Tuning a minibinder against glucosamine 6-phosphate N-acetyltransferase

The target is glucosamine 6-phosphate N-acetyltransferase from Mucorineae fungi, and the binder is a helical protein of 77 residues. All structures and binding effects here are computed, not measured.

Target: MSNSRSIQITQLTNKTISKEHLNQLVCLVQQQLSSSTTKESVLAALSSTQSVILGAFSDDILVGTASLVYSHCVTGTRVHIEDVVVDSEQRGKGIGTYLINETIDRAKKLQAKSIDLTSRPDREAANKLYRKLGFVQRETNVYRYASP

Starting design: SFEEFVALFKNREDLEALKEELRRAYRMVYRQIRFLHERNRKNGKDEEISRLIKRLRQIFNRLTEMILAVQERLEAL

The predicted pose of the binder on its target:
């Protein structure tokens, strides 16, 4: 029994997250994903009943996050994996694998019809990981409304 | 307070530079914490090192607060 597996994956909720971990989450997402992220937007996500926000911890410091967002659509329950980020100093340690596997396990418990994500073509390491974990590239269009 | 200090800044470029310096400090403190944890795992737990880790965690958490305060000020410009 070794401490080589020091990464803990935990669901983060607005009721259980410490002030310190909340600040770490906001900093991680601002730095690695979107500078427009605020404490308010993170708290809103943590309060959503159809979002599962996961944190990856190394020695009680947040080093990664991933979100599972689900909808009960008329065609079945659909899951999207969103906002996957691993701290740049912690890459190469399987943290992304742990996060994505946890989202897949939770999606299966939700009886999800589908589990989808999007990823930029130039994210080579991430795309390789997703394929290794069983994701396949779809041939479909993604449209964004021009002015949200 | 740091929030009051940051409020004196009117120049976006200075605030961005401050944020980047705080992020450098954030990464340095994080690396030190990792190093000390690895030392405790490798050589057995040392109480002095464990106390240092706890102090560094407090500094790390303070740095996150400071970075967020600078970002909040940037958004108010």
């Amino acid at each position: 029994m070794s401490n080589s597996r020091s990464i803990q994956i935990t669901q983060l909720t607005n009721k259980t997250i410490s002030k310190e971990h909340l600040n770490q989450l906001v900093c991680l997402v601002q730095q690695q994903l979107s500078s427009s992220t605020t404490k308010e937007s993170v708290l809103a996500a943590l309060s959503s009943t159809q979002s599962v926000i996961l944190g990856a911890f190394s020695d009680d410091i947040l080093v990664g996050t991933a979100s599972l967002v689900y909808s009960h659509c008329v065609t079945g329950t659909r899951v999207h994996i969103e906002d996957v980020v691993v701290d740049s100093e912690q890459r190469g340690k399987g943290i992304g694998t742990y996060l994505i596997n946890e989202t897949i396990d939770r999606a299966k418990k939700l009886q999800a019809k589908s589990i989808d994500l999007t990823s930029r073509p130039d994210r080579e390491a991430a795309n390789k990981l997703y394929r290794k974990l069983g994701f396949v590239q779809r041939e479909t269009n993604v449209y964004r409304y021009a002015s949200p | 307070s740091f929030e009051e200090f940051v409020a004196l800044f009117k120049n976006r470029e200075d605030l961005e530079a401050l944020k980047e310096e705080l992020r450098r400090a954030y990464r340095m403190v994080y690396r030190q914490i990792r190093f000390l944890h690895e030392r405790n795992r490798k050589n057995g737990k040392d109480e002095e090192i464990s106390r240092l880790i706890k102090r560094l965690r407090q500094i790390f958490n303070r740095l996150t607060e400071m970075i967020l305060a600078v970002q909040e000020r940037l958004e108010a410009l």

The binder's third helix lies along a target helix, setting Thr64, Ile67 and Leu68 against the target's Cys27. Its second helix reaches toward the target loops holding Asp59 and Glu89, while the binder's Tyr30, Ile33 and Phe60 gather around the target's Ile61. Each trial alters the best design so far, the incumbent.

The first trial pairs R27N and I33R in the second helix. The binder's Arg27 grazes the target's Gln31 and Glu89, and Ile33 rests on the target's Ile61. With these substitutions, predicted binding comes out weaker than for the incumbent. The asparagine contacts Glu89 and the arginine still meets Ile61, but the binder's Arg57 loses a backbone hydrogen bond to the target's Asp59. A charge may suit that nonpolar spot poorly, though either substitution could be responsible.

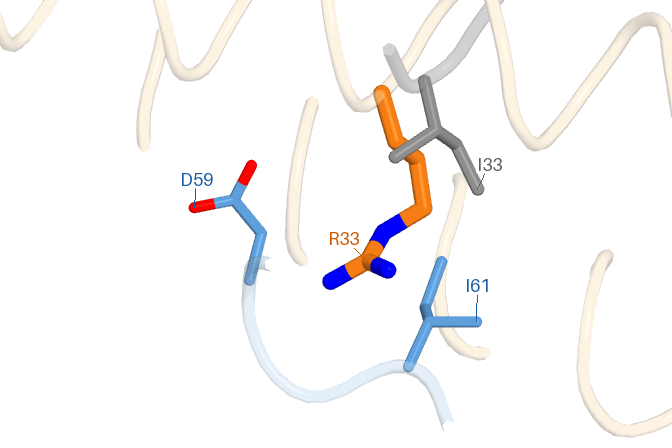
I33R near the target's Asp59 and Ile61, with the old side chain gray, the new one orange and target residues blue. In every panel, a dashed line is a polar contact in that particular model; the text goes by what most predictions agree on, which may be fewer bonds.

R62A shortens a third-helix arginine with no steady target contact. In our computational screen, binding is predicted to stay about the same. Alanine makes no contact either, and although some contacts shift elsewhere, the position seems to matter little. The incumbent stays.

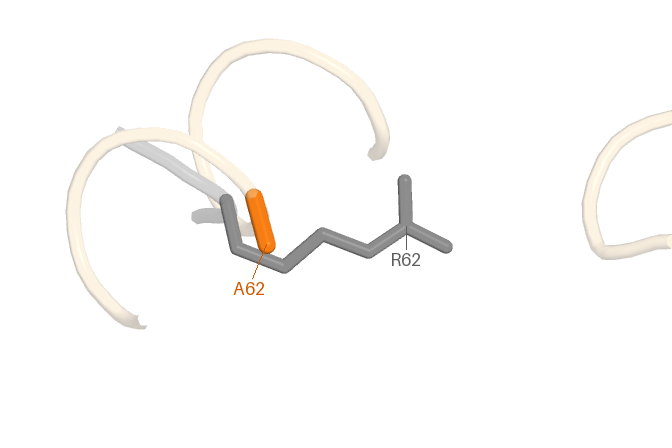
R62A, with no target residue close enough to draw.

Next come R23W in the second helix and E75Q in the third. The binder's Arg23 lies against the target's Gln31, and Glu75 brushes the target's Ser35 and Ser36. There is reason to expect stronger binding, and both are carried forward. Tryptophan covers the target's Cys27 as well as Gln31, while glutamine hydrogen-bonds to the Ser35 backbone. The broad ring plausibly buries more surface, but the credit cannot be divided.

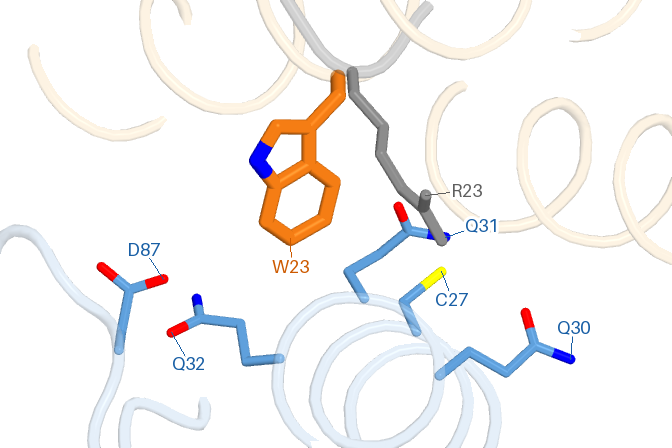
R23W among the target's Cys27, Gln30, Gln31, Gln32 and Asp87.

R57K and T64I both fall in the third helix. The binder's Arg57 hydrogen-bonds to the backbone of the target's Asp59 and Asp60 and forms a salt bridge with the latter, while Thr64 touches the target's Asn23 and Cys27. With this pair, modelled binding comes out stronger, making a new incumbent. Lysine gives up Asp60, keeps the Asp59 bond and leans on the target's Ile61. Isoleucine adds the target's Gln24 to its neighbors. Better nonpolar packing at either position could explain the gain.

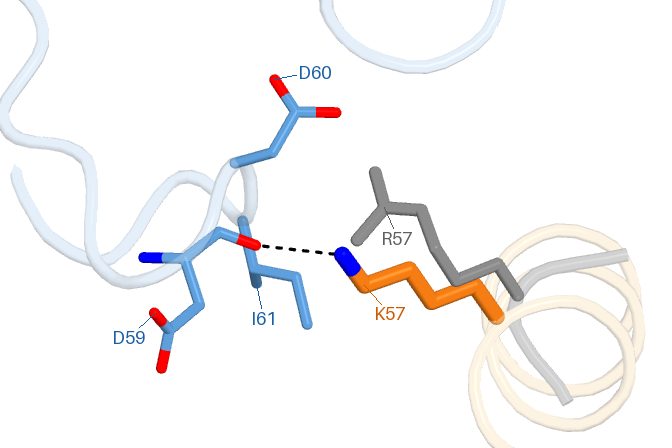
R57K beside the target's Asp59, Asp60 and Ile61.

N11D puts a negative charge on a binder loop residue with no lasting target contact. The screen predicts essentially unchanged binding. Aspartate also stays clear of the target, probably explaining the indifference, and is not adopted.

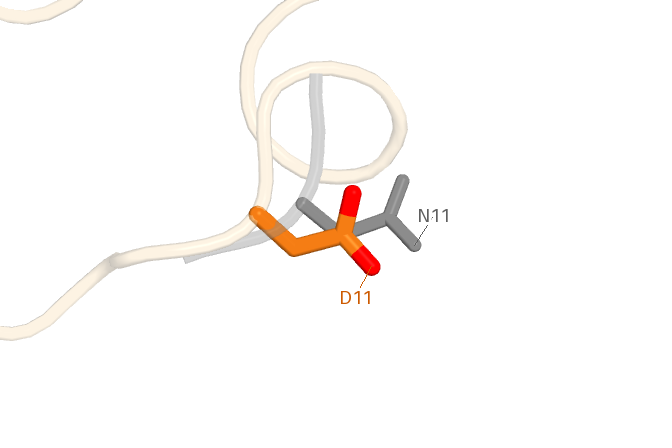
N11D, with no target residue within drawing range.

L68M replaces the third-helix leucine that sits on the target's Asn23, Val26 and Cys27. We can expect binding to be neither stronger nor weaker. Methionine meets the same three residues, apparently doing the same nonpolar job, so leucine stays.

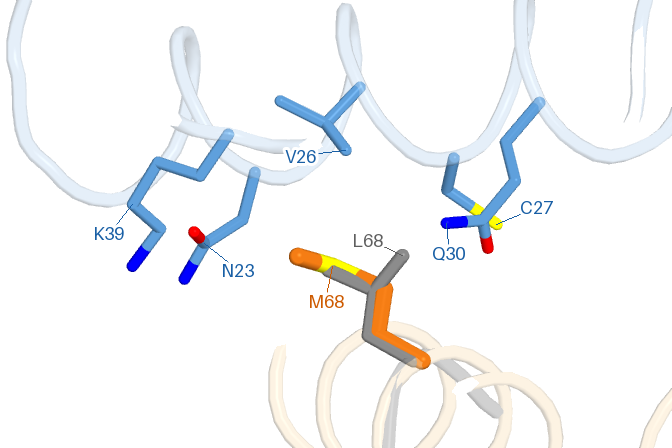
L68M with the target's Asn23, Val26, Cys27, Gln30 and Lys39.

K19W changes a second-helix lysine that, in the incumbent, lies along the target's Gln31 and hydrogen-bonds to it. With tryptophan, computed binding comes out weaker. The ring still touches Gln31 but without the bond, and the binder's Trp23, Tyr26 and Arg27 each lose a contact. Its bulk may unsettle this stretch of helix, and lysine is retained.

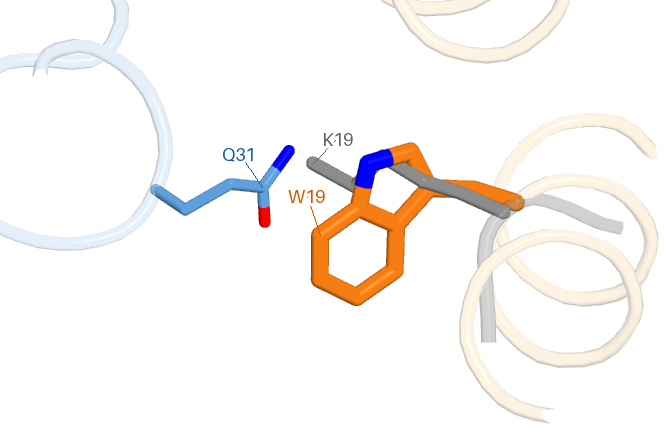
K19W next to the target's Gln31.

Q71H alters a third-helix glutamine that contacts the target's Gln30 and hydrogen-bonds to its Gln31. Our screen predicts about the same binding. Histidine preserves both interactions and bonds to the target's Ser35 backbone, but the binder's Gln75 loses its own bond there. This looks like an even trade, and the incumbent holds.

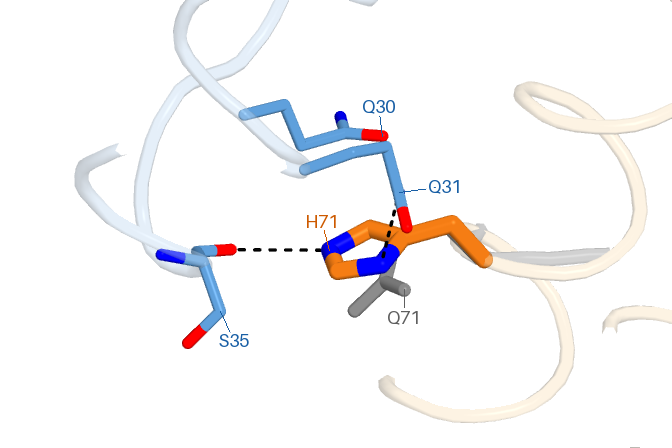
Q71H facing the target's Gln30, Gln31 and Ser35.

E38P replaces a second-helix glutamate that only skims the target's Ser4. There is reason to expect weaker binding. Proline just reaches the target's Asp59, and the binder's Arg34 gains bonds to the target's Ser58 and Asp59, so contacts do not explain the setback. Proline lacks the backbone hydrogen a helix needs and probably distorts it. Glutamate stays.

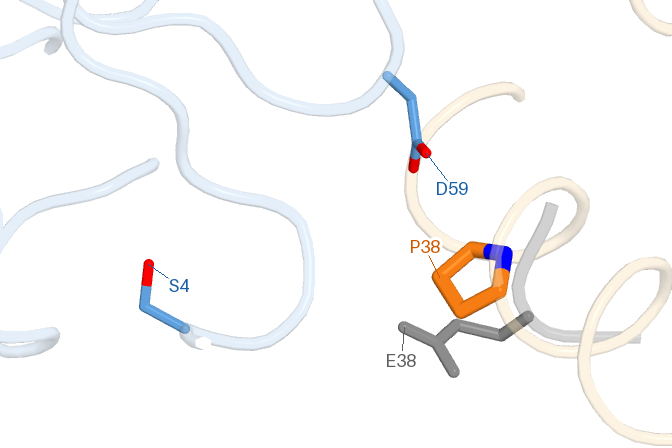
E38P near the target's Ser4 and Asp59.

Q75M swaps out the binder glutamine bonded to the target's Ser35 backbone. With methionine, predicted binding is about equal to the incumbent's. The new side chain settles against the target's Thr38, perhaps making up for the lost bond, and is not kept.

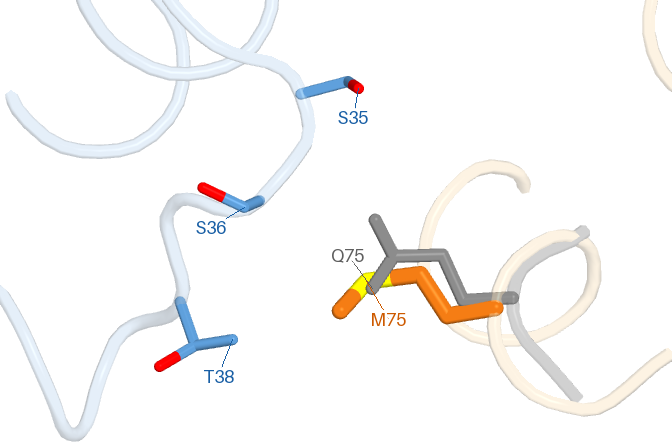
Q75M alongside the target's Ser35, Ser36 and Thr38.

Y26M replaces a second-helix tyrosine that hydrogen-bonds to the target's Asp87. In the screen it is predicted to strengthen binding, and it joins the incumbent. Methionine has no steady target contact, but the binder's neighboring Arg27 now forms salt bridges with the target's Asp87 and Glu89 and a hydrogen bond to its Ser88. Removing the tyrosine seems to open this acidic loop to a better partner.

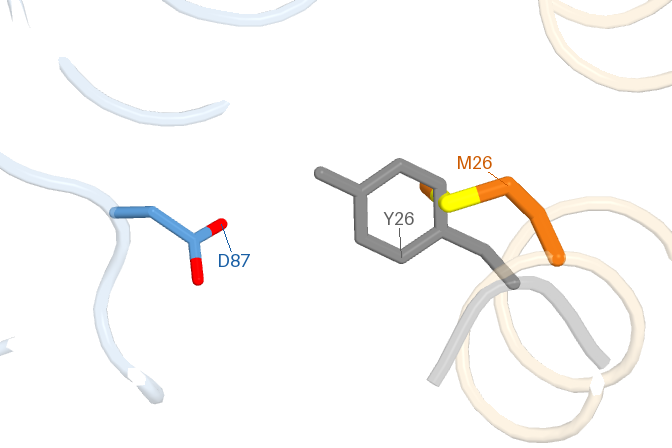
Y26M and the target's Asp87.

L68V returns to the binder leucine over the target's Asn23, Val26 and Cys27. Binding is expected to be much the same. The shorter valine lets go of Asn23 but holds the other two, suggesting that several nonpolar shapes fit here. Leucine remains.

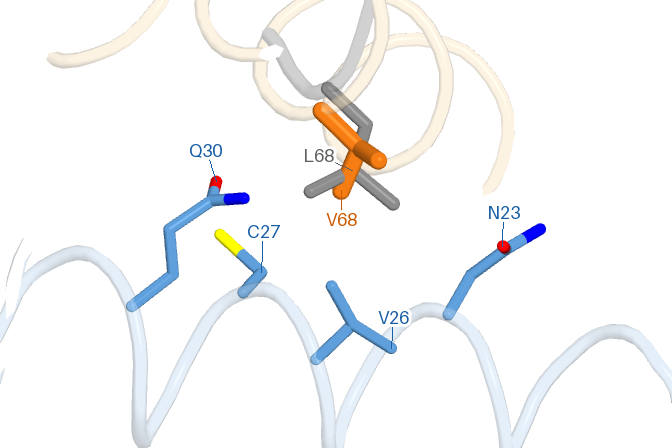
L68V with the target's Asn23, Val26, Cys27 and Gln30.

R31A trims a second-helix arginine that lies against the target's Glu89 in a salt bridge. With alanine, modelled binding comes out about level. The position loses contact and two nearby hydrogen bonds disappear, but the binder's Arg27 and Arg34 still pair with Glu89, which may make a third arginine redundant. The incumbent is unchanged.

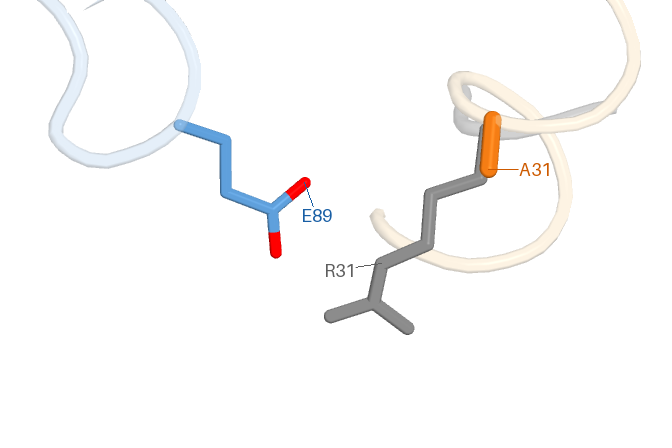
R31A opposite the target's Glu89.

R27M comes together with N61A. The binder's Arg27 engages the target's Asp87, Ser88 and Glu89, while Asn61, in the third helix, touches the target's Glu20 and hydrogen-bonds to its Gln24. The screen predicts weaker binding, and both are dropped. Methionine merely rests on Glu89, alanine hardly reaches Glu20, and the binder's Lys19 leaves the target's Gln31. Lost polar bonds at either site are a likely cause.

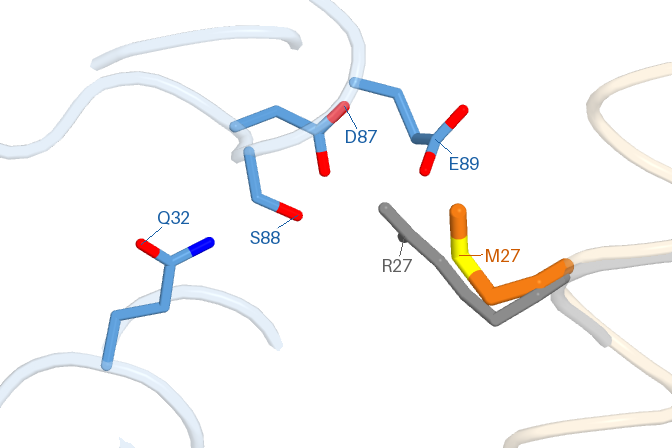
R27M by the target's Gln32, Asp87, Ser88 and Glu89.

R27M is then paired with R34K. Along with Arg27 and its loop contacts, this replaces a second-helix arginine that forms a salt bridge with the target's Glu89 and sits near its Lys93. There is reason to expect weaker binding, so the incumbent stands. Neither new residue forms a salt bridge, and lysine remains near the like charge of Lys93. Every trial that removes Arg27 fares worse, hinting at its importance, though none removes it alone.

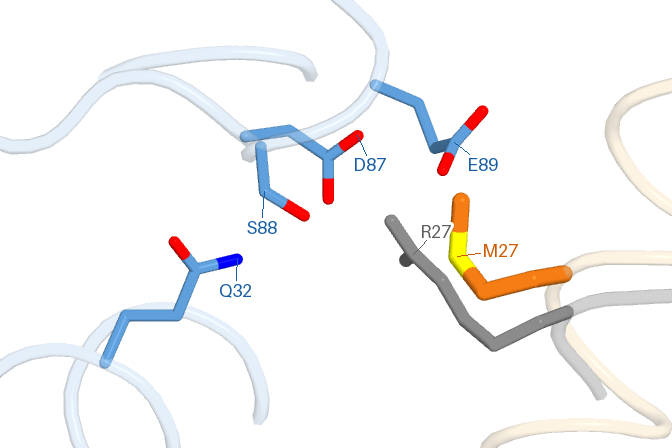
R27M, from the pairing with R34K, by the target's Gln32, Asp87, Ser88 and Glu89.

R31Q revisits the binder's Arg31 and its salt bridge to the target's Glu89. With glutamine, computed binding comes out about equal to the incumbent's. A hydrogen bond replaces the bridge, and the binder's Arg34 loses its own bridge too. As with alanine, Arg27 may supply enough charge. Arginine is kept.

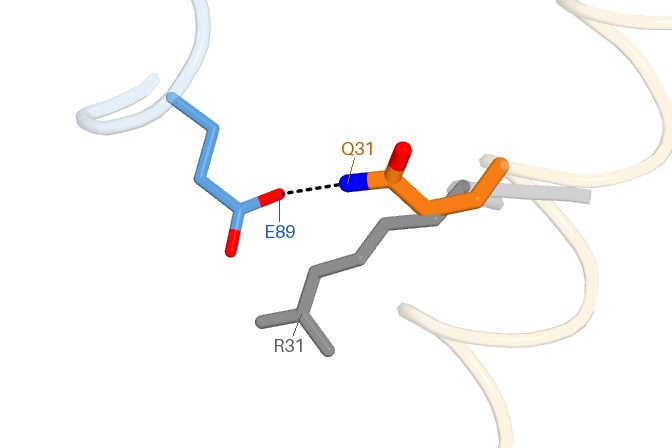
R31Q opposite the target's Glu89.

The best design carries R23W, Y26M, R57K, T64I and E75Q. It is predicted to bind far better than the starting design, with a confidently modelled interface.

Final design: SFEEFVALFKNREDLEALKEELWRAMRMVYRQIRFLHERNRKNGKDEEISRLIKRLKQIFNRLIEMILAVQERLQAL

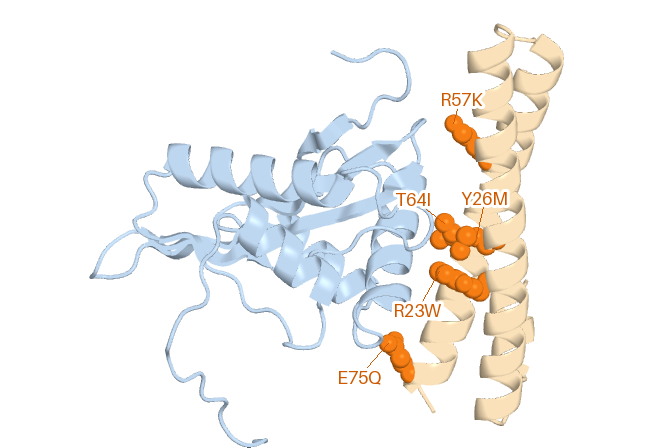
The final complex, with the target pale blue, the binder pale orange and side chains that differ from the start as orange spheres.

The predictions favor a binder that covers two patches with mostly nonpolar side chains. Binder positions 64 and 68 sit over the target's Cys27, with leucine, methionine or valine all serving at 68, while Tyr30, Ile33 and Phe60 surround the target's Ile61. Tryptophan at 23, isoleucine at 64 and lysine at 57 belong to the favored design, though each arrives with a second substitution.

On the polar side, the models favor arginine at binder position 27 for the target's acidic Asp87 to Glu89 loop, methionine over tyrosine beside it at 26, and lysine at 19 to bond with the target's Gln31. Binder positions 11, 31, 62, 71 and 75 tolerate the alternatives tried. The predictions argue against tryptophan at 19 and proline at 38 and, less certainly, against burying a charge at 33 or stripping polar bonds from 27, 34 and 61.